Designing a nanobody against ribosomal protein bS18

The target is bacterial small ribosomal subunit protein bS18: MAIKRPARRRVCYYCENKKEPDYKNYEELRQFMTDRARIKSRRQTGLCNKHQKRLALQIKRARQLALLPYVVV

The starting binder is a nanobody (VHH): QVQLQESGGGLVQAGGSLRLSCAASGRNFRLLSGGWFRKAPGKEREFVAAINLSDGEEYYADSVKGRFAFSRDNAKNTVYLQMNSLKPEDTAVYYCVALAELRLPSGSSVKRRYWGQGTQVTVSS

In silico complex, binder last:
């Protein structure tokens, strides 16, 4: 069985779409979290350093507002 | 551990008002935040409003800003959502969500998110 996803991404999602991470758009942020609700690493997200940092801040805020879950242990 | 009980939904004419309530009950918990989401048929669930109970800051979706407001009871584990100037597009099932800190028997604490069962709001034109 072959894995078909790209080996790596060259373009940050937020850069490409001219968007910024925003806690109000929590459903979009959720896609950058694992099934156990950990924030995905840069290798997993393909985001640039700037947007990865902003994503983390917005997810933290969303967690504090009960918009997103905390890590499941 | 914690249960959220919603009430206040119903049928109302456009331009009308409803007040939703969400009461939290349980043992050995403290509410950290509360909020509301809604789900309409054929649409994704969307954020409506949230309040951070530690600093009192309130957050509203752009679609409801100026029309919806939190109403606070003094020392109760209940949050209210006053919904004014209702429109047919506000028709949805409204879900209360809360973040609670639970004190475990071990003496440690955990933060958990709880959801209500939902209450139907229908706005007729």
């Amino acid at each position: 069985m072959a894995i078909k996803r790209p080996a790596r991404r060259r373009v940050c999602y937020y850069c490409e779409n001219k968007k910024e991470p925003d806690y109000k758009n929590y459903e979009e942020l959720r896609q950058f979290m694992t099934d156990r609700a950990r924030i995905k690493s840069r290798r997993q997200t393909g985001l640039c350093n700037k947007h990865q940092k902003r994503l983390a801040l917005q997810i933290k805020r969303a967690r504090q507002l009960a918009l997103l879950p905390y890590v499941v242990v | 551990q914690v249960q959220l009980q919603e009430s206040g939904g119903g049928l109302v004419q456009a331009g009308g008002s409803l007040r939703l309530s969400c009461a939290a009950s349980g043992r050995n918990f403290r509410l950290l935040s509360g909020g509301w989401f809604r789900k309409a048929p054929g649409k994704e669930r969307e954020f409506v409003a949230a309040i951070n109970l530690s600093d009192g800051e309130e957050y509203y979706a752009d679609s409801v800003k100026g029309r919806f407001a939190f109403s606070r009871d003094n020392a109760k584990n209940t949050v209210y959502l006053q919904m004014n100037s209702l429109k047919p597009e506000d028709t949805a099932v409204y879900y209360c969500v809360a973040l609670a800190e639970l004190r475990l028997p071990s003496g440690s604490s955990v933060k958990r998110r709880y959801w209500g069962q939902g209450t139907q709001v229908t706005v007729s034109s």

The site comprises target residues Tyr26, Arg61, Arg63, Gln64 and Leu65 in helices, and Tyr23, Lys24 and Ala66 through Tyr70 in loops. The nanobody meets it with all three CDR loops and part of its framework. Numbering is sequential along each chain and follows no antibody scheme. All structures and outcomes here are computed rather than measured. Each trial edits the working design, the best so far, and is compared with it.

Trial 1. Glutamine in place of Arg113, in the binder's CDR3, is predicted to be unfavorable for binding. The arginine hydrogen-bonds to the backbone of target Ala66 and Leu67 and rests against Ala66, Leu68 and Pro69. With glutamine, no reliable complex emerges. The shorter, neutral side chain probably cannot span the same backbone groups. Arg113 stays.

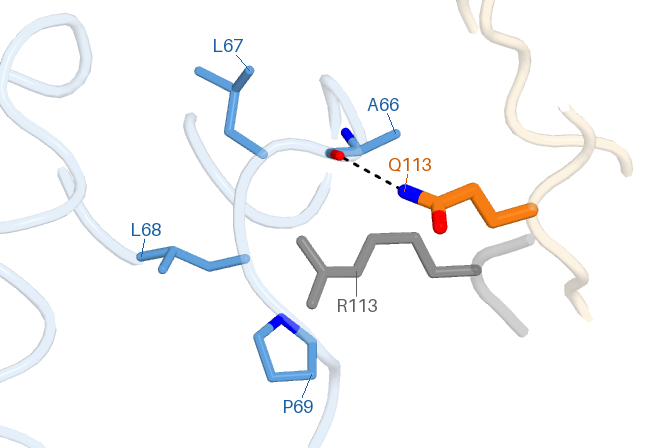
Glutamine in place of binder Arg113 near target Ala66 through Pro69, with the old side chain gray, the new one orange and target residues blue. The close-ups each come from a single predicted structure, whose polar contacts are dashed; only those that persist from model to model count as bonds in the text.

Trial 2. Alanine in place of Leu99, in the binder's CDR3, pushes predicted binding sharply upward. Leucine lies against target Gln64 and Tyr70, whereas alanine sits against Ala66. A smaller side chain may let the target's loop settle closer. The edit is carried forward.

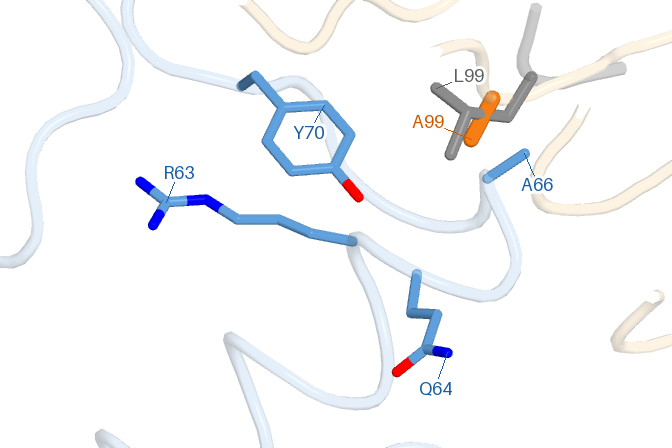
Alanine in place of binder Leu99, with target Arg63, Gln64, Ala66 and Tyr70.

Trial 3. For the binder carrying leucine in place of Ile51, in CDR2, modelled association is favored over the working design. Both residues only graze target Leu65, so direct contact does not explain the gain. Elsewhere, binder Glu44 is no longer close to target Glu27, which may ease repulsion. Leu51 is kept.

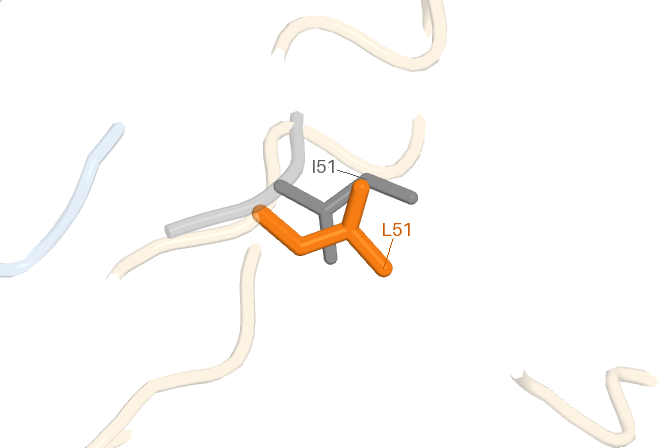
Leucine in place of binder Ile51, with no target residue near enough to draw.

Trial 4. Isoleucine in place of Lys111, in the binder's CDR3, is computed to be strongly unfavorable. Lysine lies against target Tyr70, and without it the binder has no dependable placement. A long, flexible chain ending in a positive charge can suit an aromatic ring in ways a branched hydrocarbon cannot. Lys111 remains.

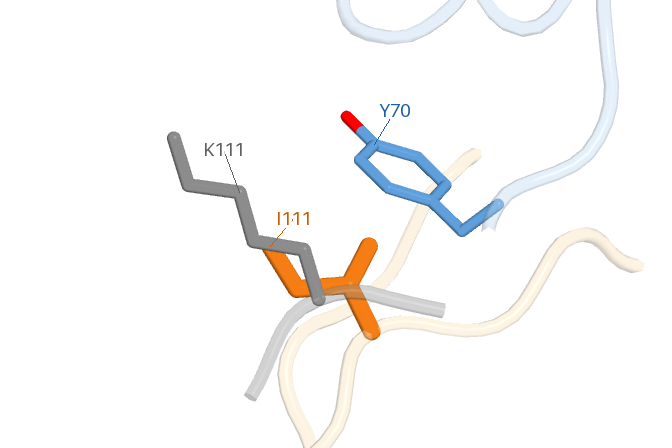
Isoleucine in place of binder Lys111, with target Tyr70.

Trial 5. Glycine in place of Ser33 (CDR1), with isoleucine in place of Ala98 and valine in place of Lys111 (both CDR3), drives the binder's predicted binding far downward. Ser33 hydrogen-bonds to the backbone of target Gln64 and contacts Leu65, Ala98 skims Ala66, and Lys111 meets Tyr70. The variant cannot be placed with confidence. Losing the lysine might suffice, given trial 4, but the effects cannot be separated. All three edits are dropped.

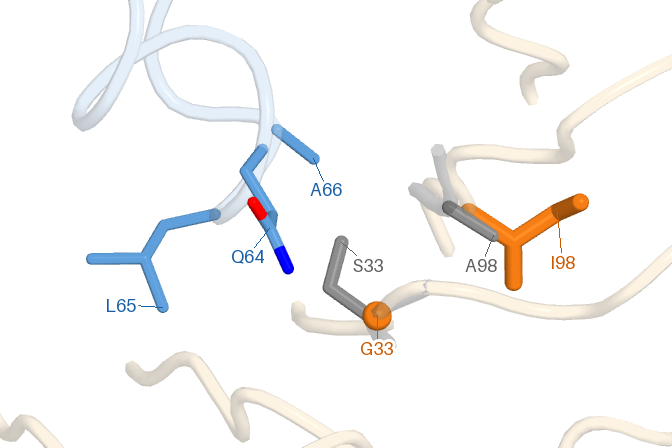
Glycine in place of binder Ser33 and isoleucine in place of Ala98, laid onto the earlier design's pose, with target Gln64, Leu65 and Ala66.

Trial 6. For the binder carrying proline in place of Ser33, predicted association is heavily disfavored, and its position on the target becomes uncertain. Proline has neither a hydroxyl nor a backbone NH to donate to target Gln64, and its ring may also distort CDR1. Ser33 stays.

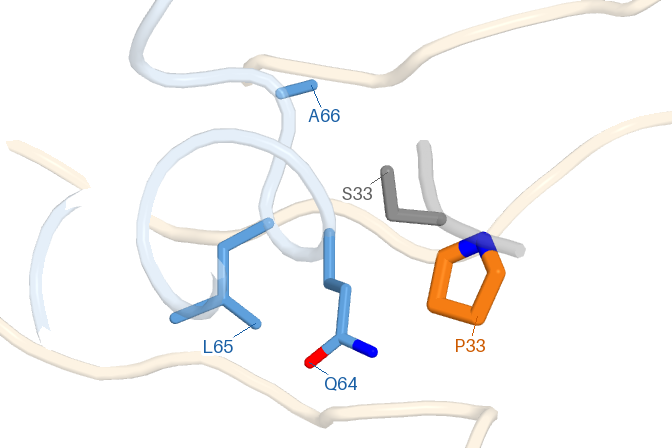
Proline in place of binder Ser33, with target Gln64, Leu65 and Ala66.

Trial 7. Tyrosine in place of Arg112, in the binder's CDR3, is predicted to be favorable. Old and new residues alike only brush target Tyr70, so the contacts leave the improvement unexplained. Tyr112 joins the working design.

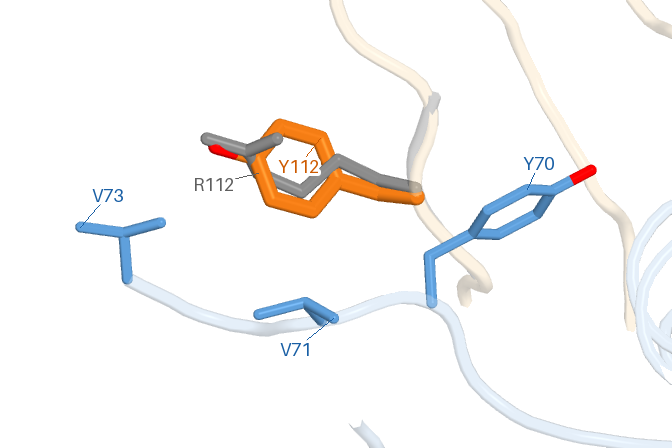
Tyrosine in place of binder Arg112, with target Tyr70, Val71 and Val73.

Trial 8. Methionine in place of binder Arg113 sends computed binding steeply downward, leaving no trustworthy complex. Methionine offers a long, greasy chain but cannot donate arginine's hydrogen bonds to the backbone of target Ala66 and Leu67. Together with trial 1, this suggests that the position needs both reach and hydrogen-bond donors. Arg113 is retained.

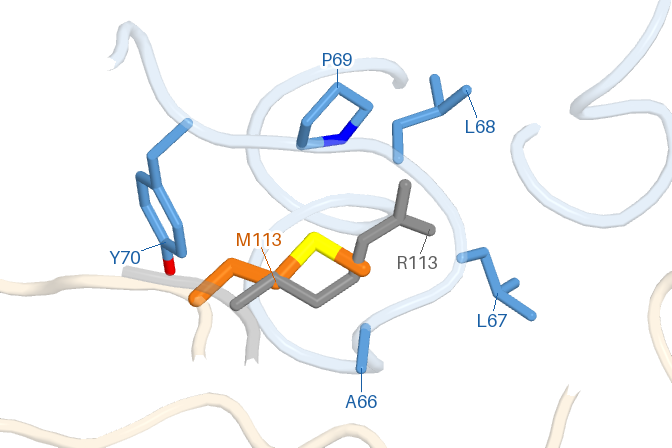
Methionine in place of binder Arg113, with target Ala66 through Tyr70.

Trial 9. For the binder carrying lysine in place of Glu57, in CDR2, modelled association is disfavored. Glutamate hydrogen-bonds to target Tyr23 and forms a salt bridge with Arg61, while lysine finds no lasting partner. Other contacts shift too. Binder Phe37, Phe47 and Tyr59 gain contacts with target Leu67, Tyr26 and Leu65, respectively. Meanwhile binder Ala50 leaves Leu65, and Ser54 and Tyr59 lose hydrogen bonds to Gln64 and Lys24. Reversing the charge beside Arg61 is the likely root of the decline. Glu57 stays.

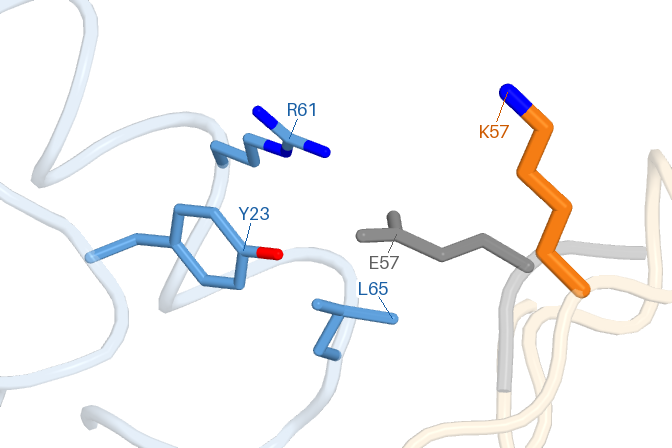
Lysine in place of binder Glu57, with target Tyr23, Arg61 and Leu65.

Trial 10. Arginine in place of Asn52, in the binder's CDR2, is expected to be unfavorable for binding. It preserves asparagine's contact with target Leu65 and adds a hydrogen bond to Gln64, but binder Ser54 loses its own bond to that glutamine. The arginine also brings positive charge close to target Arg61, and that repulsion plausibly tips the balance. The edit is discarded.

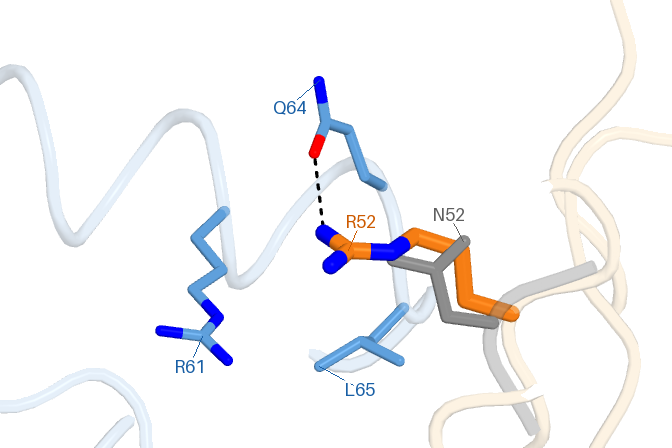
Arginine in place of binder Asn52, with target Arg61, Gln64 and Leu65.

Trial 11. Lysine in place of Leu32, in the binder's CDR1, pushes predicted binding far downward. Leucine lightly touches target Gln64 and Tyr70. Lysine grazes only Gln64, and the hydrogen bond from binder Ser54 to that residue disappears. These small changes hardly account for so large a drop, so leucine may help support the loop's shape. Leu32 remains.

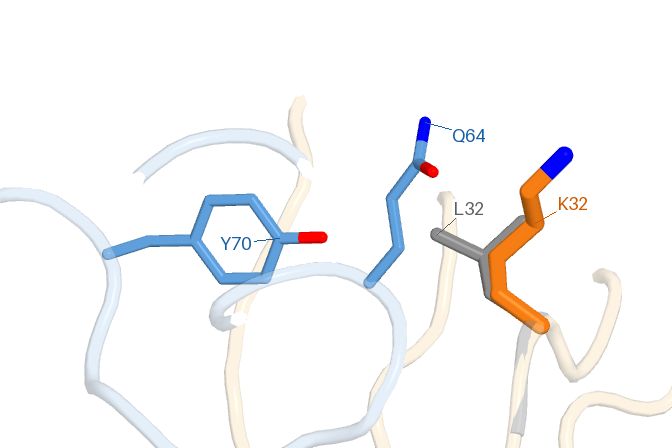
Lysine in place of binder Leu32, with target Gln64 and Tyr70.

Trial 12. For the binder carrying aspartate in place of Asn52, glutamate in place of Ser54 (both CDR2) and glycine in place of Tyr112, predicted association is favored. Asp52 keeps the contact with target Leu65 and adds a salt bridge to Arg61, which binder Asp55 now pairs with as well. Glu54 hydrogen-bonds to target Gln64 as serine did, and position 112 still only skims Tyr70. Negative charge around Arg61 is an attractive explanation, although no edit is tested alone. All three are carried forward.

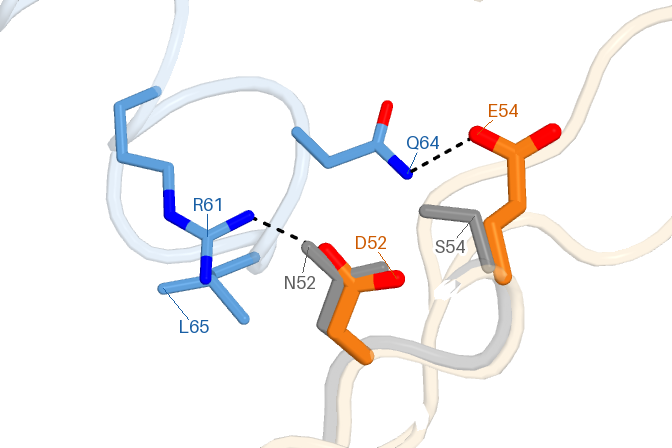
Aspartate in place of binder Asn52 and glutamate in place of Ser54, with target Arg61, Gln64 and Leu65.

Trial 13. Leucine in place of binder Gly112 is computed to be unfavorable. Neither makes more than glancing contact with target Tyr70, so the contacts offer no explanation. Bulk alone is a doubtful cause, since the larger tyrosine does well here in trial 7. Gly112 stays.

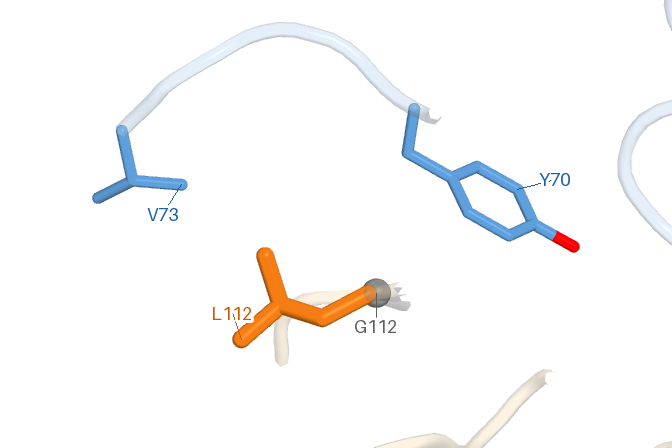
Leucine in place of binder Gly112, with target Tyr70 and Val73.

Trial 14. Glutamate in place of binder Lys111 moves modelled binding sharply downward, and no reliable arrangement is found. The lysine that lies against target Tyr70 gives way to a shorter, negative side chain. Since isoleucine also fares badly, the position probably depends on lysine's reach, its positive charge or both. Lys111 is kept.

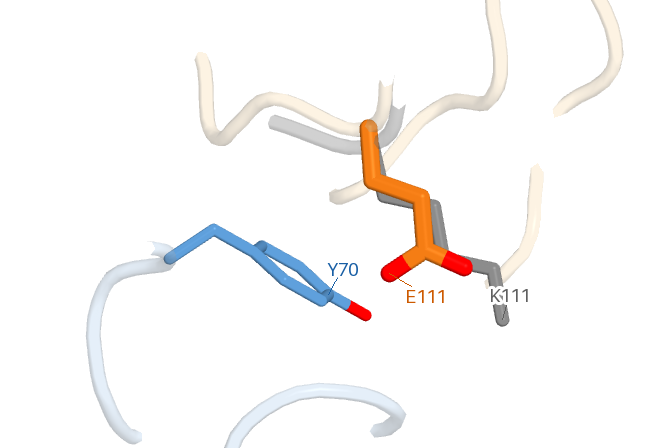
Glutamate in place of binder Lys111, laid onto the earlier design's pose, with target Tyr70.

Trial 15. For the binder carrying histidine in place of Leu32, tryptophan in place of Asp52 and arginine in place of Ala98, predicted association is strongly disfavored. The complex is too uncertain to read new contacts from. Tryptophan cannot form aspartate's salt bridge with target Arg61. The other edits alter residues that only brush the target, at Gln64 and Tyr70 for Leu32 and at Ala66 for Ala98. Crowding may contribute, but no single edit can be blamed, and none is kept.

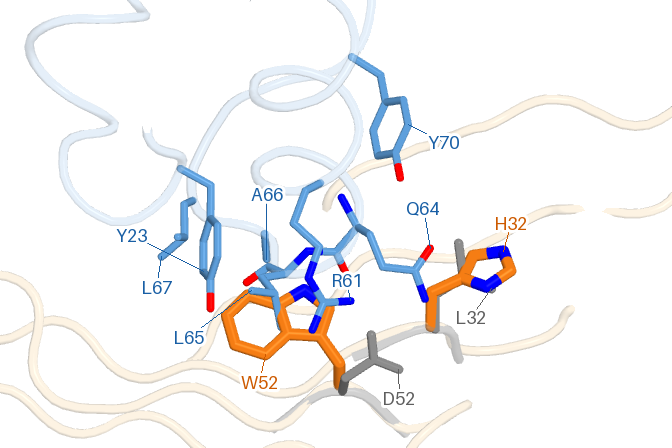
Tryptophan in place of binder Asp52 and histidine in place of Leu32, laid onto the earlier design's pose, with target Tyr23, Arg61, Gln64 through Leu67, and Tyr70.

Trial 16. Proline in place of binder Gly112 is predicted to be highly unfavorable, with no convincing placement on the target. Glycine has little contact with target Tyr70 to lose. More likely, proline's rigid backbone disturbs the binder's flanking Lys111 and Arg113. Gly112 remains.

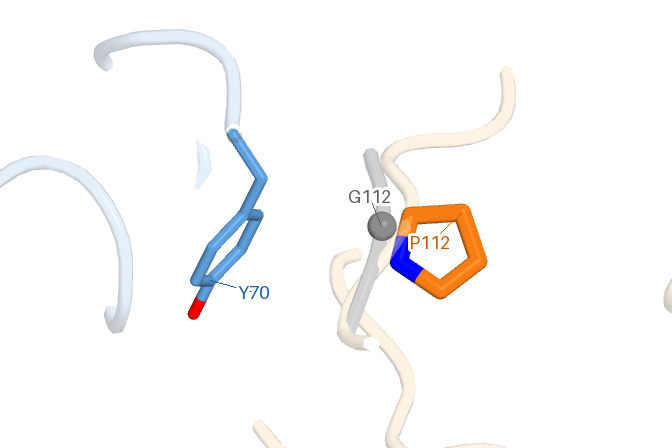
Proline in place of binder Gly112, laid onto the earlier design's pose, with target Tyr70.

The best design overall comes from trial 12 and differs from the start by Leu51, Asp52, Glu54, Ala99 and Gly112. Its interface is modelled with confidence, and its predicted binding is far better than the starting binder's.

Its sequence is: QVQLQESGGGLVQAGGSLRLSCAASGRNFRLLSGGWFRKAPGKEREFVAALDLEDGEEYYADSVKGRFAFSRDNAKNTVYLQMNSLKPEDTAVYYCVAAAELRLPSGSSVKGRYWGQGTQVTVSS

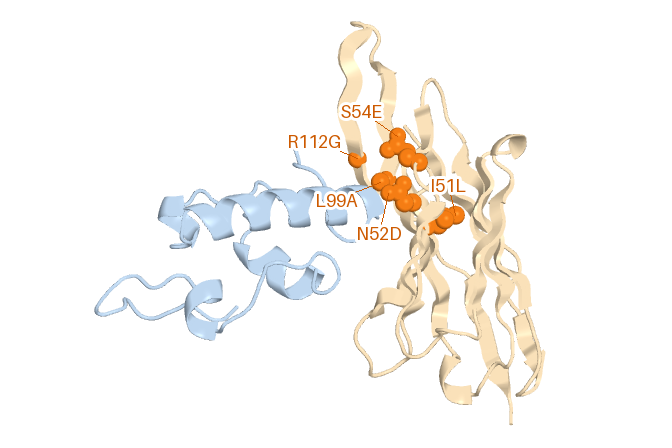
The whole final complex, with the target pale blue, the binder pale orange and side chains that differ from the start as orange spheres.

Along the target's loop from Ala66 to Tyr70, the predictions favor a binder with arginine at 113 to hydrogen-bond to the backbone, lysine at 111 against Tyr70, and a small alanine at 99 beside Ala66. On the neighboring helix, they favor acidic binder residues at 52, 55 and 57 around Arg61, with Ser33 and Glu54 hydrogen-bonding to Gln64. Binder Phe37, Phe47, Ala50, Tyr59 and Val97, never varied here, supply aromatic and nonpolar contact with target Tyr26 and Leu65 through Leu67. Leucine is preferred at binder positions 32 and 51, although neither makes much contact. The changes to avoid in the binder, by these predictions, are positive charge at 32, 52 or 57, proline at 33 or 112, and replacement of Lys111 or Arg113.